# Side-chain changes in a minibinder against N-(5'-phosphoribosyl)anthranilate isomerase

The target was N-(5'-phosphoribosyl)anthranilate isomerase from Bacillales.

Target sequence: MTQAKICGITTPEALRRAAELRVDYIGLVFAPSKRRVEPEEAGALIAELRGLRAAASEPETADGGSAPQRSSAKPQVVGVFVDPTMDELDRALAAAPLDVVQLHGQESPEFCRAVRERFGVRVFKASSIREDGSGLDADSGGDLQANHAERAEAIAEAYAGAADALLIDTHDPLYGGGSGRTFNWEIIPLYRDAARARGLKLFVAGGLTPDNAGELIRQYAPDGVDVSSGVETDGLKDLHKMTLFAERVALS

Starting binder sequence: SEKYSSPAAQAFARENAEFVLRYLKSNGLLNRIIDIVLGDESGLSYEEAKEVLVRYMPYTGGYDPDEREFFEAVAEILLELLEEEKKKR

The two are predicted to dock like this:
Amino acid sequence: MTQAKICGITTPEALRRAAELRVDYIGLVFAPSKRRVEPEEAGALIAELRGLRAAASEPETADGGSAPQRSSAKPQVVGVFVDPTMDELDRALAAAPLDVVQLHGQESPEFCRAVRERFGVRVFKASSIREDGSGLDADSGGDLQANHAERAEAIAEAYAGAADALLIDTHDPLYGGGSGRTFNWEIIPLYRDAARARGLKLFVAGGLTPDNAGELIRQYAPDGVDVSSGVETDGLKDLHKMTLFAERVALS
Amino acid sequence: SEKYSSPAAQAFARENAEFVLRYLKSNGLLNRIIDIVLGDESGLSYEEAKEVLVRYMPYTGGYDPDEREFFEAVAEILLELLEEEKKKR
Repeated sequence: MTQAKICGITTPEALRRAAELRVDYIGLVFAPSKRRVEPEEAGALIAELRGLRAAASEPETADGGSAPQRSSAKPQVVGVFVDPTMDELDRALAAAPLDVVQLHGQESPEFCRAVRERFGVRVFKASSIREDGSGLDADSGGDLQANHAERAEAIAEAYAGAADALLIDTHDPLYGGGSGRTFNWEIIPLYRDAARARGLKLFVAGGLTPDNAGELIRQYAPDGVDVSSGVETDGLKDLHKMTLFAERVALS
Repeated sequence: SEKYSSPAAQAFARENAEFVLRYLKSNGLLNRIIDIVLGDESGLSYEEAKEVLVRYMPYTGGYDPDEREFFEAVAEILLELLEEEKKKR
């Protein structure tokens, strides 16, 4: 069953729609972006989300003797950061109680472990993948499949036990041309299988839309898909496109 | 649409530029970036310096044309901040 993530939530309207749709994750962006939120803004959105989940979820409930269940309700909240310091994370999480920290920069496995230990959150580690071989040695004999296989094994090995999921974020501006694909999707099984072999889930991001997500899921069965600009109009979340995306993921 | 010229849009772009400046400081990149875009031997035009800064910004994901105009506005403000930092060296 492929999980759905909608990233770049900035408004209560988009938050409420994501909650109504019961997507698995929402993303709040703390790194530079036109979708960036301040920690206090994120905290206000999270507080509203908690109210919506409590109202929708009458409590057939955990029994009373256990540690607090952090959240099994949908959506869970992901904060997206690029190379944060621990001080920056301390401040953000004090104002905005996240379920997941997504690290989208050059963060080491050691830093990922430290974040998990310090905050008791899950960690998604994002890796940017370029289709033209610019992230890999282009003189490898021209076998792009073998190069991605080696990269997938290396990344999954490095982050095993350090992160809870890998997220590959790919966009090839030369690829598309009306095809509806934003990169060579044939690499997805390499990263998915390497990740799963080491207890990591695999999310796929990069140019996904309601129109292309279903095909990706049916053919390559990632553990999750992540969308941001593909459900926007004029830089704002489009509630209709969000609904289409959630429906296409659920039916696939 | 075309420009981030309104006072509110400029304030938001400045907040992002100040975040990028802190990022450069925290990661030990500040002096290297100053030397590349403002160094006596850089040879970059203003527009070329802006382009370098847009490329080096710590943003999520790969290139996104949807954010290009925003990051150009951020880069203009960041160049001003970097000139102030250069004077402190």

Every structure and binding outcome here came from computation rather than measurement.

## 1. F19Y

Variant F19Y, assessed against the target, showed a predicted gain in affinity. In the binder's first helix, F19 had rested against target P32 and R36, and tyrosine kept both contacts while adding A31. Elsewhere, the backbone of binder G62 gained a hydrogen bond to target D169, and binder D64 formed a salt bridge with target R35, so the benefit may have been partly indirect. This variant became the template, the best design so far, on which the next change was made.

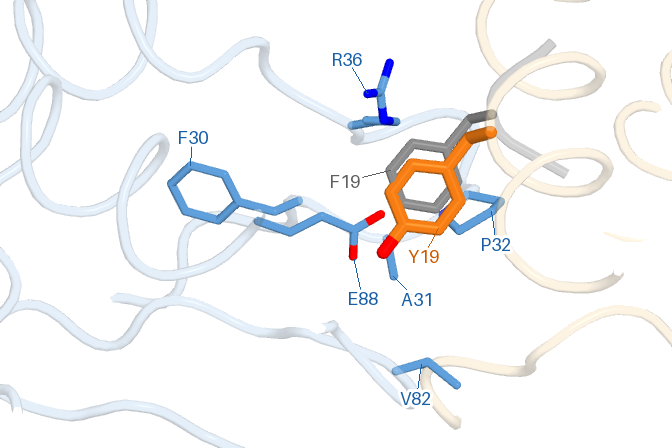
F19Y beside target A31, P32 and R36, with the old side chain in gray, the new one in orange and target residues in blue. Dashes in these pictures mark polar contacts in a single prediction; only those that persist from model to model count as bonds in the text.

## 2. P58M

There was reason to expect that P58M made binding stronger. The proline in binder helix 3 had touched target P32 and V82, whereas methionine found no steady partner and the binder shifted. Binder D64 gained a hydrogen bond to target S229, while binder D66 gained a backbone hydrogen bond to target K34 and replaced D64 in pairing with target R35. Hydrogen bonds from binder Y23 and G62 to target D83 and D169, respectively, were lost. The gain probably came from this repositioning, and M58 was carried forward.

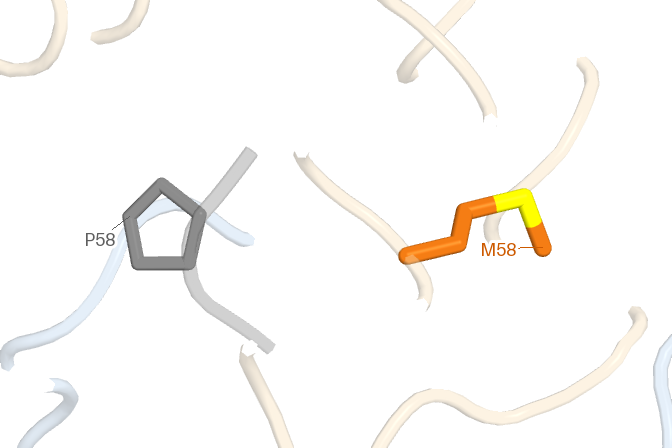
P58M, with the old binder superimposed on the new pose and no target residue near enough to draw.

## 3. N16L

When N16L was introduced into the template, predicted binding declined sharply. N16, in binder helix 1, had hydrogen-bonded to the backbone of target S33. Leucine is similar in size but its side chain cannot make that bond, which may explain why the variant had no reliable placement on the target. N16 stayed.

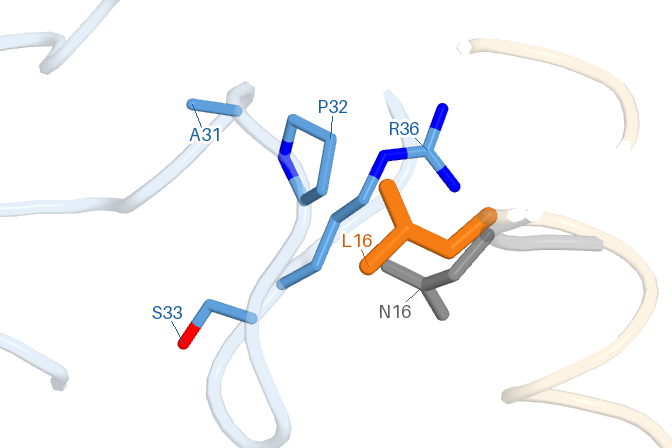
N16L overlaid on the earlier pose, near target P32, S33 and R36.

## 4. Y63N

The change evaluated was Y63N, and the result was a tighter predicted binder than the template. This binder loop residue had only grazed target D169, H171 and P173, and asparagine still grazed the latter two. Such faint contacts did not explain the gain. N63 joined the template.

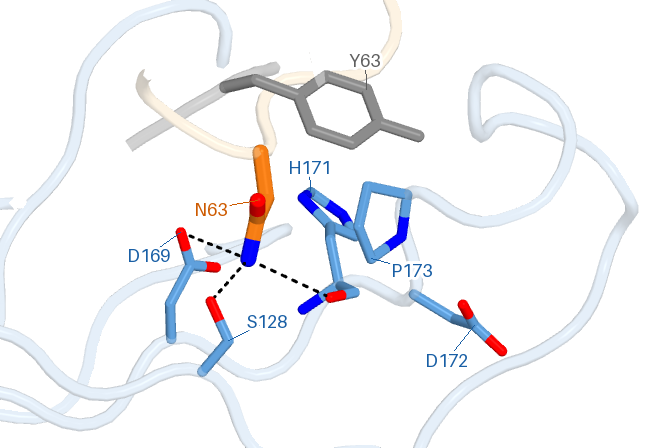
Y63N near target D169, H171 and P173.

## 5. G61E

Variant G61E showed a large loss in computed affinity. The glycine in binder helix 3 had lightly touched target V82 and H104, while glutamate lay against target R130 and formed a salt bridge with it. The binder moved, bringing its Y59 onto target A31, P32 and V82, but losing the packing of its P65 on target H171 and the backbone bond from its D66 to target K34. The new charge pair apparently did not repay the rearrangement, and the change was dropped.

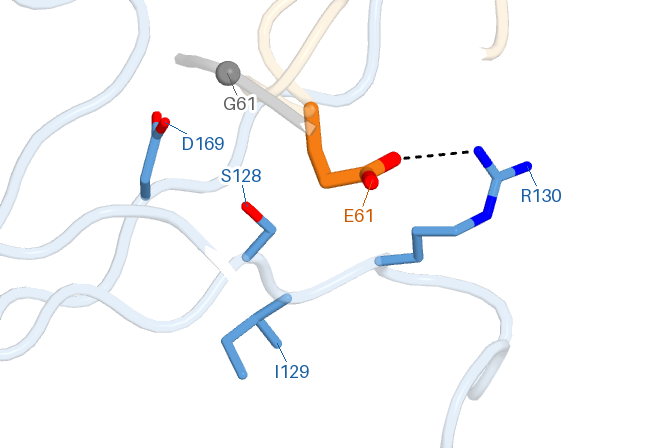
G61E near target R130 and D169, with the old binder superimposed on the new pose.

## 6. E67Q

E67Q was expected to make binding much weaker. E67, in binder helix 4, had hydrogen-bonded to target S33 and the K34 backbone and formed a salt bridge with R35. Neutral glutamine preserved the hydrogen bonds but lost the bridge. Although binder D64 now paired with target R35, the result suggested that the charge was needed at position 67 itself. The template kept E67.

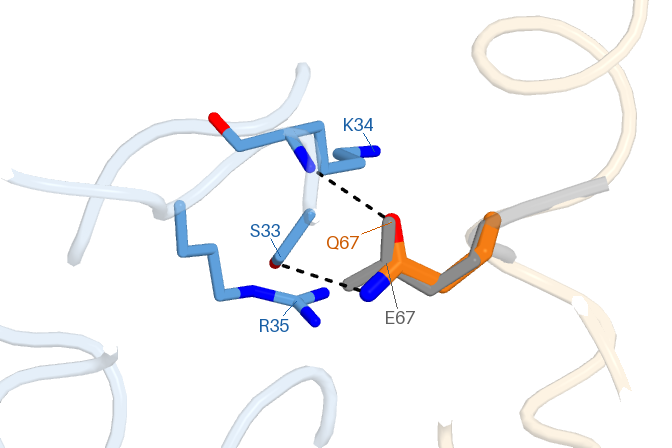
E67Q beside target S33, K34 and R35.

## 7. D66L

With D66L in the template, modelled binding fell steeply. In binder helix 4, D66 had formed salt bridges with target K34 and R35, despite lying near the acidic E232. The leucine variant could not be placed with confidence, plausibly because a hydrocarbon side chain offers those basic residues no countercharge. D66 was retained.

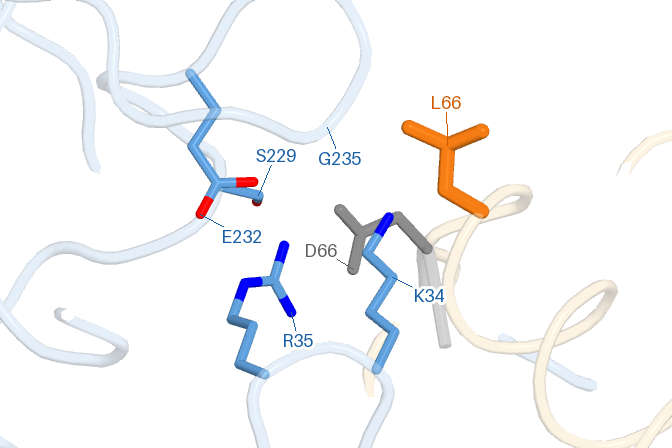
D66L overlaid on the earlier pose, near target K34, R35 and E232.

## 8. F12Y

Evaluation of F12Y gave a far looser predicted binder than the template. F12, in binder helix 1, had leaned on target K34 and R36. Tyrosine kept the K34 packing and added hydrogen bonds to the target backbone at S33, K34 and R36, so the contacts did not readily explain the loss. The missing R36 packing or the cost of stripping water from the hydroxyl may have contributed. F12 stayed.

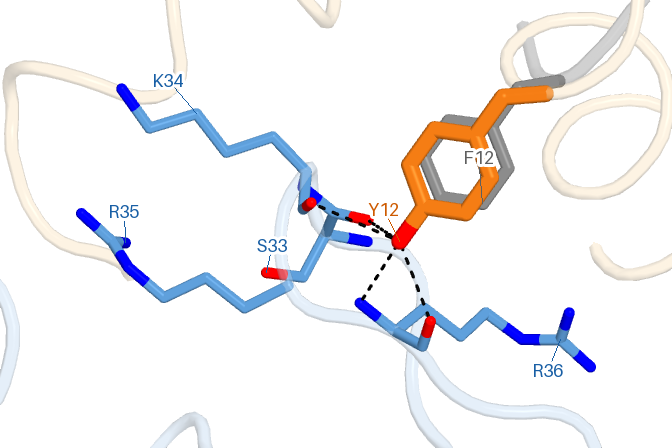
F12Y beside target S33, K34, R35 and R36.

## 9. D66H

Variant D66H brought a large predicted loss in affinity. Histidine is polar but carries no negative charge to pair with target K34 and R35, and like leucine it left the binder's placement uncertain. Together, the two replacements suggested that this helix 4 position needed an acidic side chain. The template was unchanged.

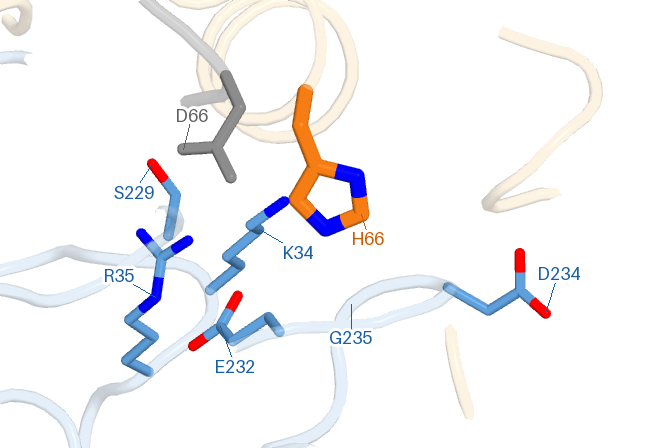
D66H overlaid on the earlier pose, near target K34, R35 and E232.

## 10. E67R

There was reason to expect much weaker binding from E67R. The glutamate that had paired with target R35 became a longer, positively charged residue, and no dependable bound arrangement emerged. Repulsion from target K34 and R35 probably compounded the loss of the salt bridge. Binder E67 was kept.

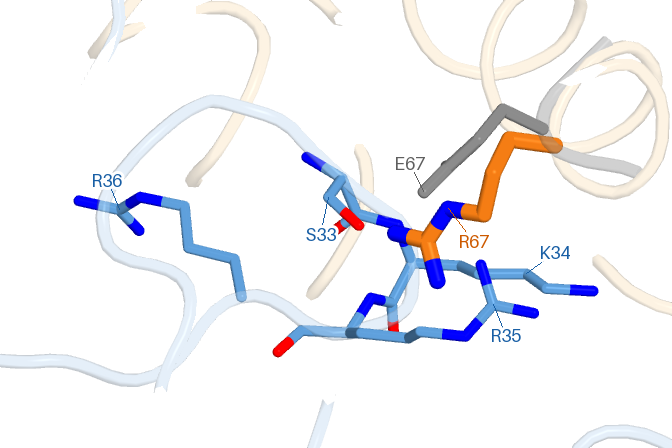
E67R overlaid on the earlier pose, near target S33, K34 and R35.

## 11. N63E

When N63E was introduced, predicted binding declined greatly. Asparagine in the binder loop had brushed target H171 and P173, whereas glutamate brushed only H171, and binder P65 lost its packing against that histidine. A negative charge near target D169 may have been unwelcome, though the sparse contacts left the cause unclear. N63 remained.

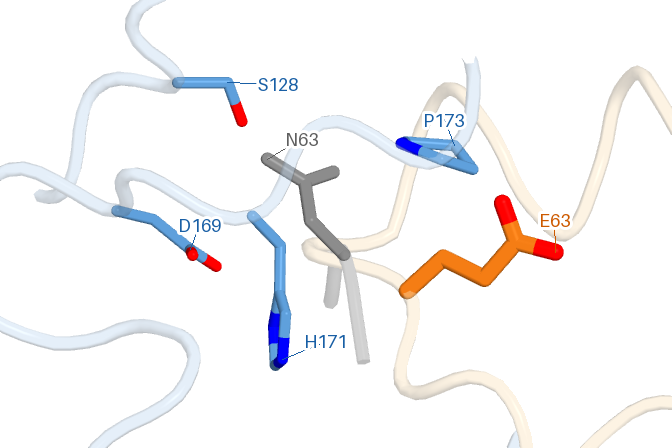
N63E near target D169, H171 and P173.

## 12. D64I

The change under evaluation was D64I, and the variant was modelled as a much looser binder than the template. D64, in the same binder loop, had hydrogen-bonded to target S229. With isoleucine, the binder had no convincing position on the target. Losing that bond, or fitting a branched nonpolar residue into the loop, could have been responsible. D64 stayed.

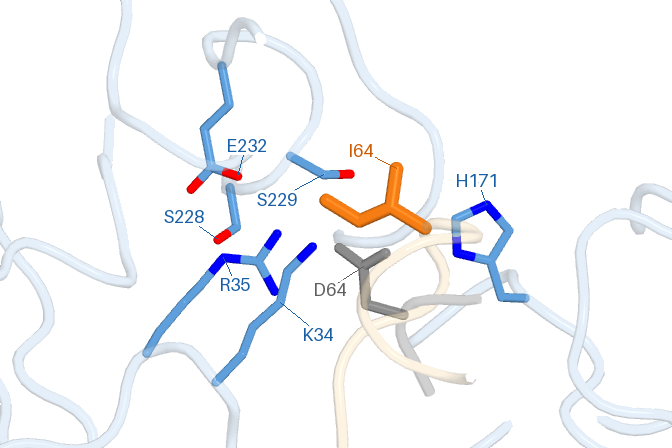
D64I overlaid on the earlier pose, near target R35, H171 and S229.

## 13. E67D

Variant E67D showed a large drop in predicted affinity. Aspartate kept the charge and formed salt bridges with target K34 and R35, but lost the hydrogen bonds to S33 and the K34 backbone. Neighboring binder D66 also lost its backbone bond and salt bridge to target K34. Read alongside E67Q, this implied that both glutamate's reach and its charge mattered, and the template kept it.

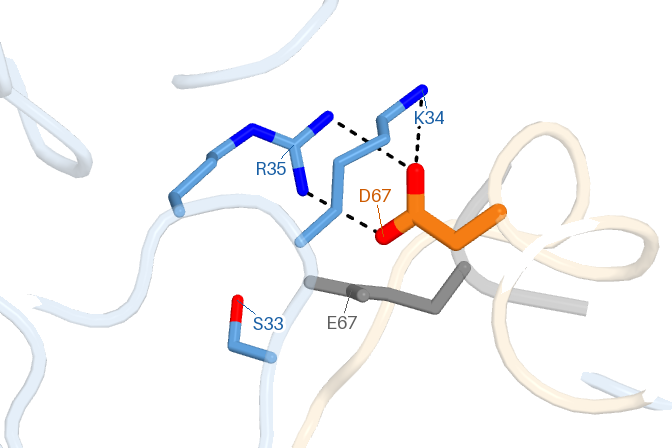
E67D beside target S33, K34 and R35.

## 14. G61F

G61F was expected to strengthen binding. Where glycine had made only glancing contact, phenylalanine settled against target P32 and V82. Binder M58 also gained contact with target P173, although binder Y19 lost its hydrogen bond and packing with target E88. The ring probably helped by covering a nonpolar patch, whereas glutamate here had engaged target R130 in a shifted pose. F61 entered the template.

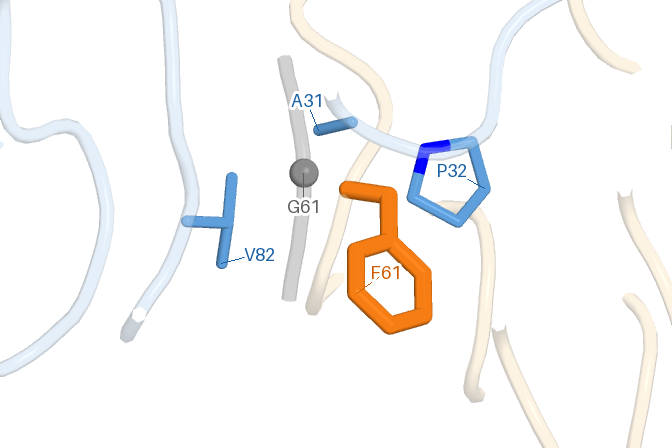
G61F beside target A31, P32 and V82.

## 15. Y59R

When Y59R was placed in the template, predicted binding held about steady. Y59, in binder helix 3, had lain against target R130, P173 and L174, with a backbone hydrogen bond to R130. Arginine only skimmed R130, but binder R55 gained contact with target L174, perhaps compensating. The change was not carried forward.

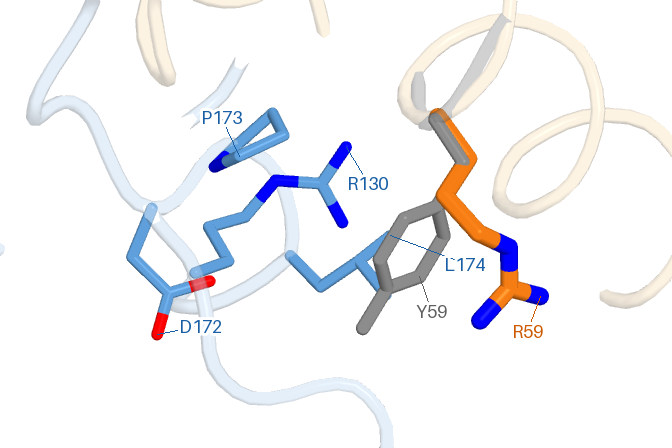
Y59R near target R130, P173 and L174.

## 16. F70T

Evaluation of F70T gave a much looser predicted binder. The ring in binder helix 4 had covered target S33 and K34, while the smaller threonine reached only K34. Binder F71 also lost contact with target S33, and binder D66 lost its backbone bond to target K34. New contacts elsewhere, including a salt bridge from binder D64 to target R35, apparently could not make up for this. F70 stayed.

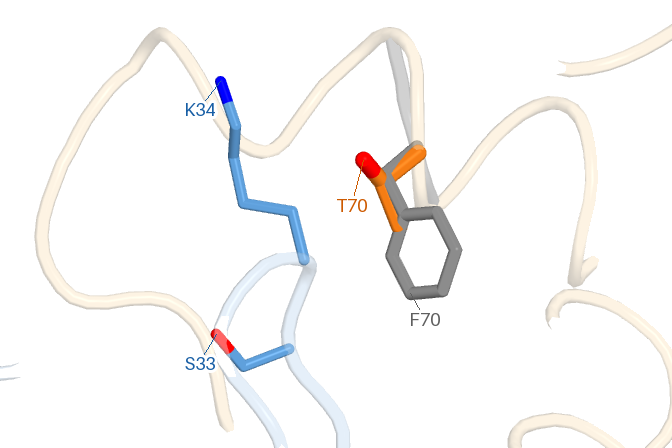
F70T beside target S33 and K34.

## 17. V20W

Variant V20W showed a large loss in modelled affinity. Valine in binder helix 1 had fitted against target P32, whereas tryptophan made no lasting target contact. Binder D64 gained a salt bridge with target R35 but lost its packing on H171. The indole was probably too bulky for the space valine filled, and V20 was retained.

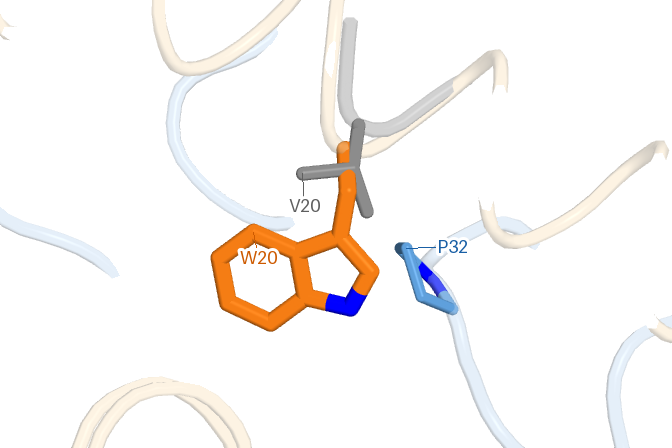
V20W near target P32.

## What the predictions favored

The best design overall was variant 14, which combined F19Y, P58M, Y63N and G61F and was predicted to bind far better than the start.

Final binder sequence: SEKYSSPAAQAFARENAEYVLRYLKSNGLLNRIIDIVLGDESGLSYEEAKEVLVRYMMYTFGNDPDEREFFEAVAEILLELLEEEKKKR

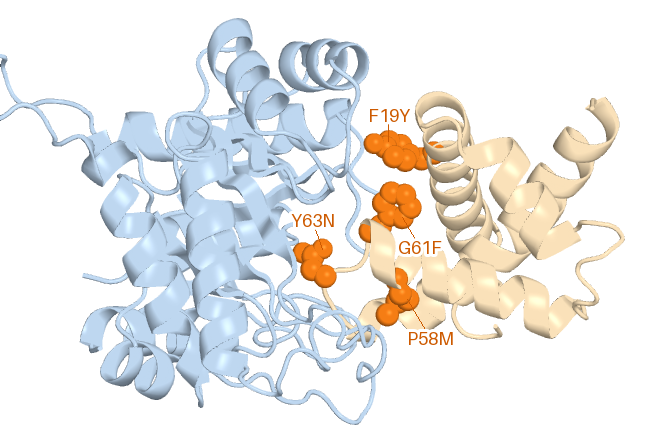
The final complex, with the target in pale blue, the binder in pale orange and side chains that differ from the start as orange spheres.

The predictions favored a binder that surrounded the target loop from P32 to R36. Its polar anchors were asparagine at 16 for the target S33 backbone, aspartate at 64 for target S229, aspartate at 66 for target K34 and R35, and glutamate at 67, which reached target S33 while pairing with R35.

Around these, the favored binder packed F12, Y19, F70 and a compact V20 against the same loop, with F61 covering target P32 and V82. Methionine was preferred to proline at binder position 58, and a small neutral asparagine to tyrosine or glutamate at 63, while 59 tolerated arginine.

The predictions argued against removing the binder's charge at 66 or 67, shortening E67, putting nonpolar residues at 16 or 64, or adding glutamate at 61 or 63. They also disfavored a hydroxyl on F12, a bulky ring at 20 and a small side chain at 70.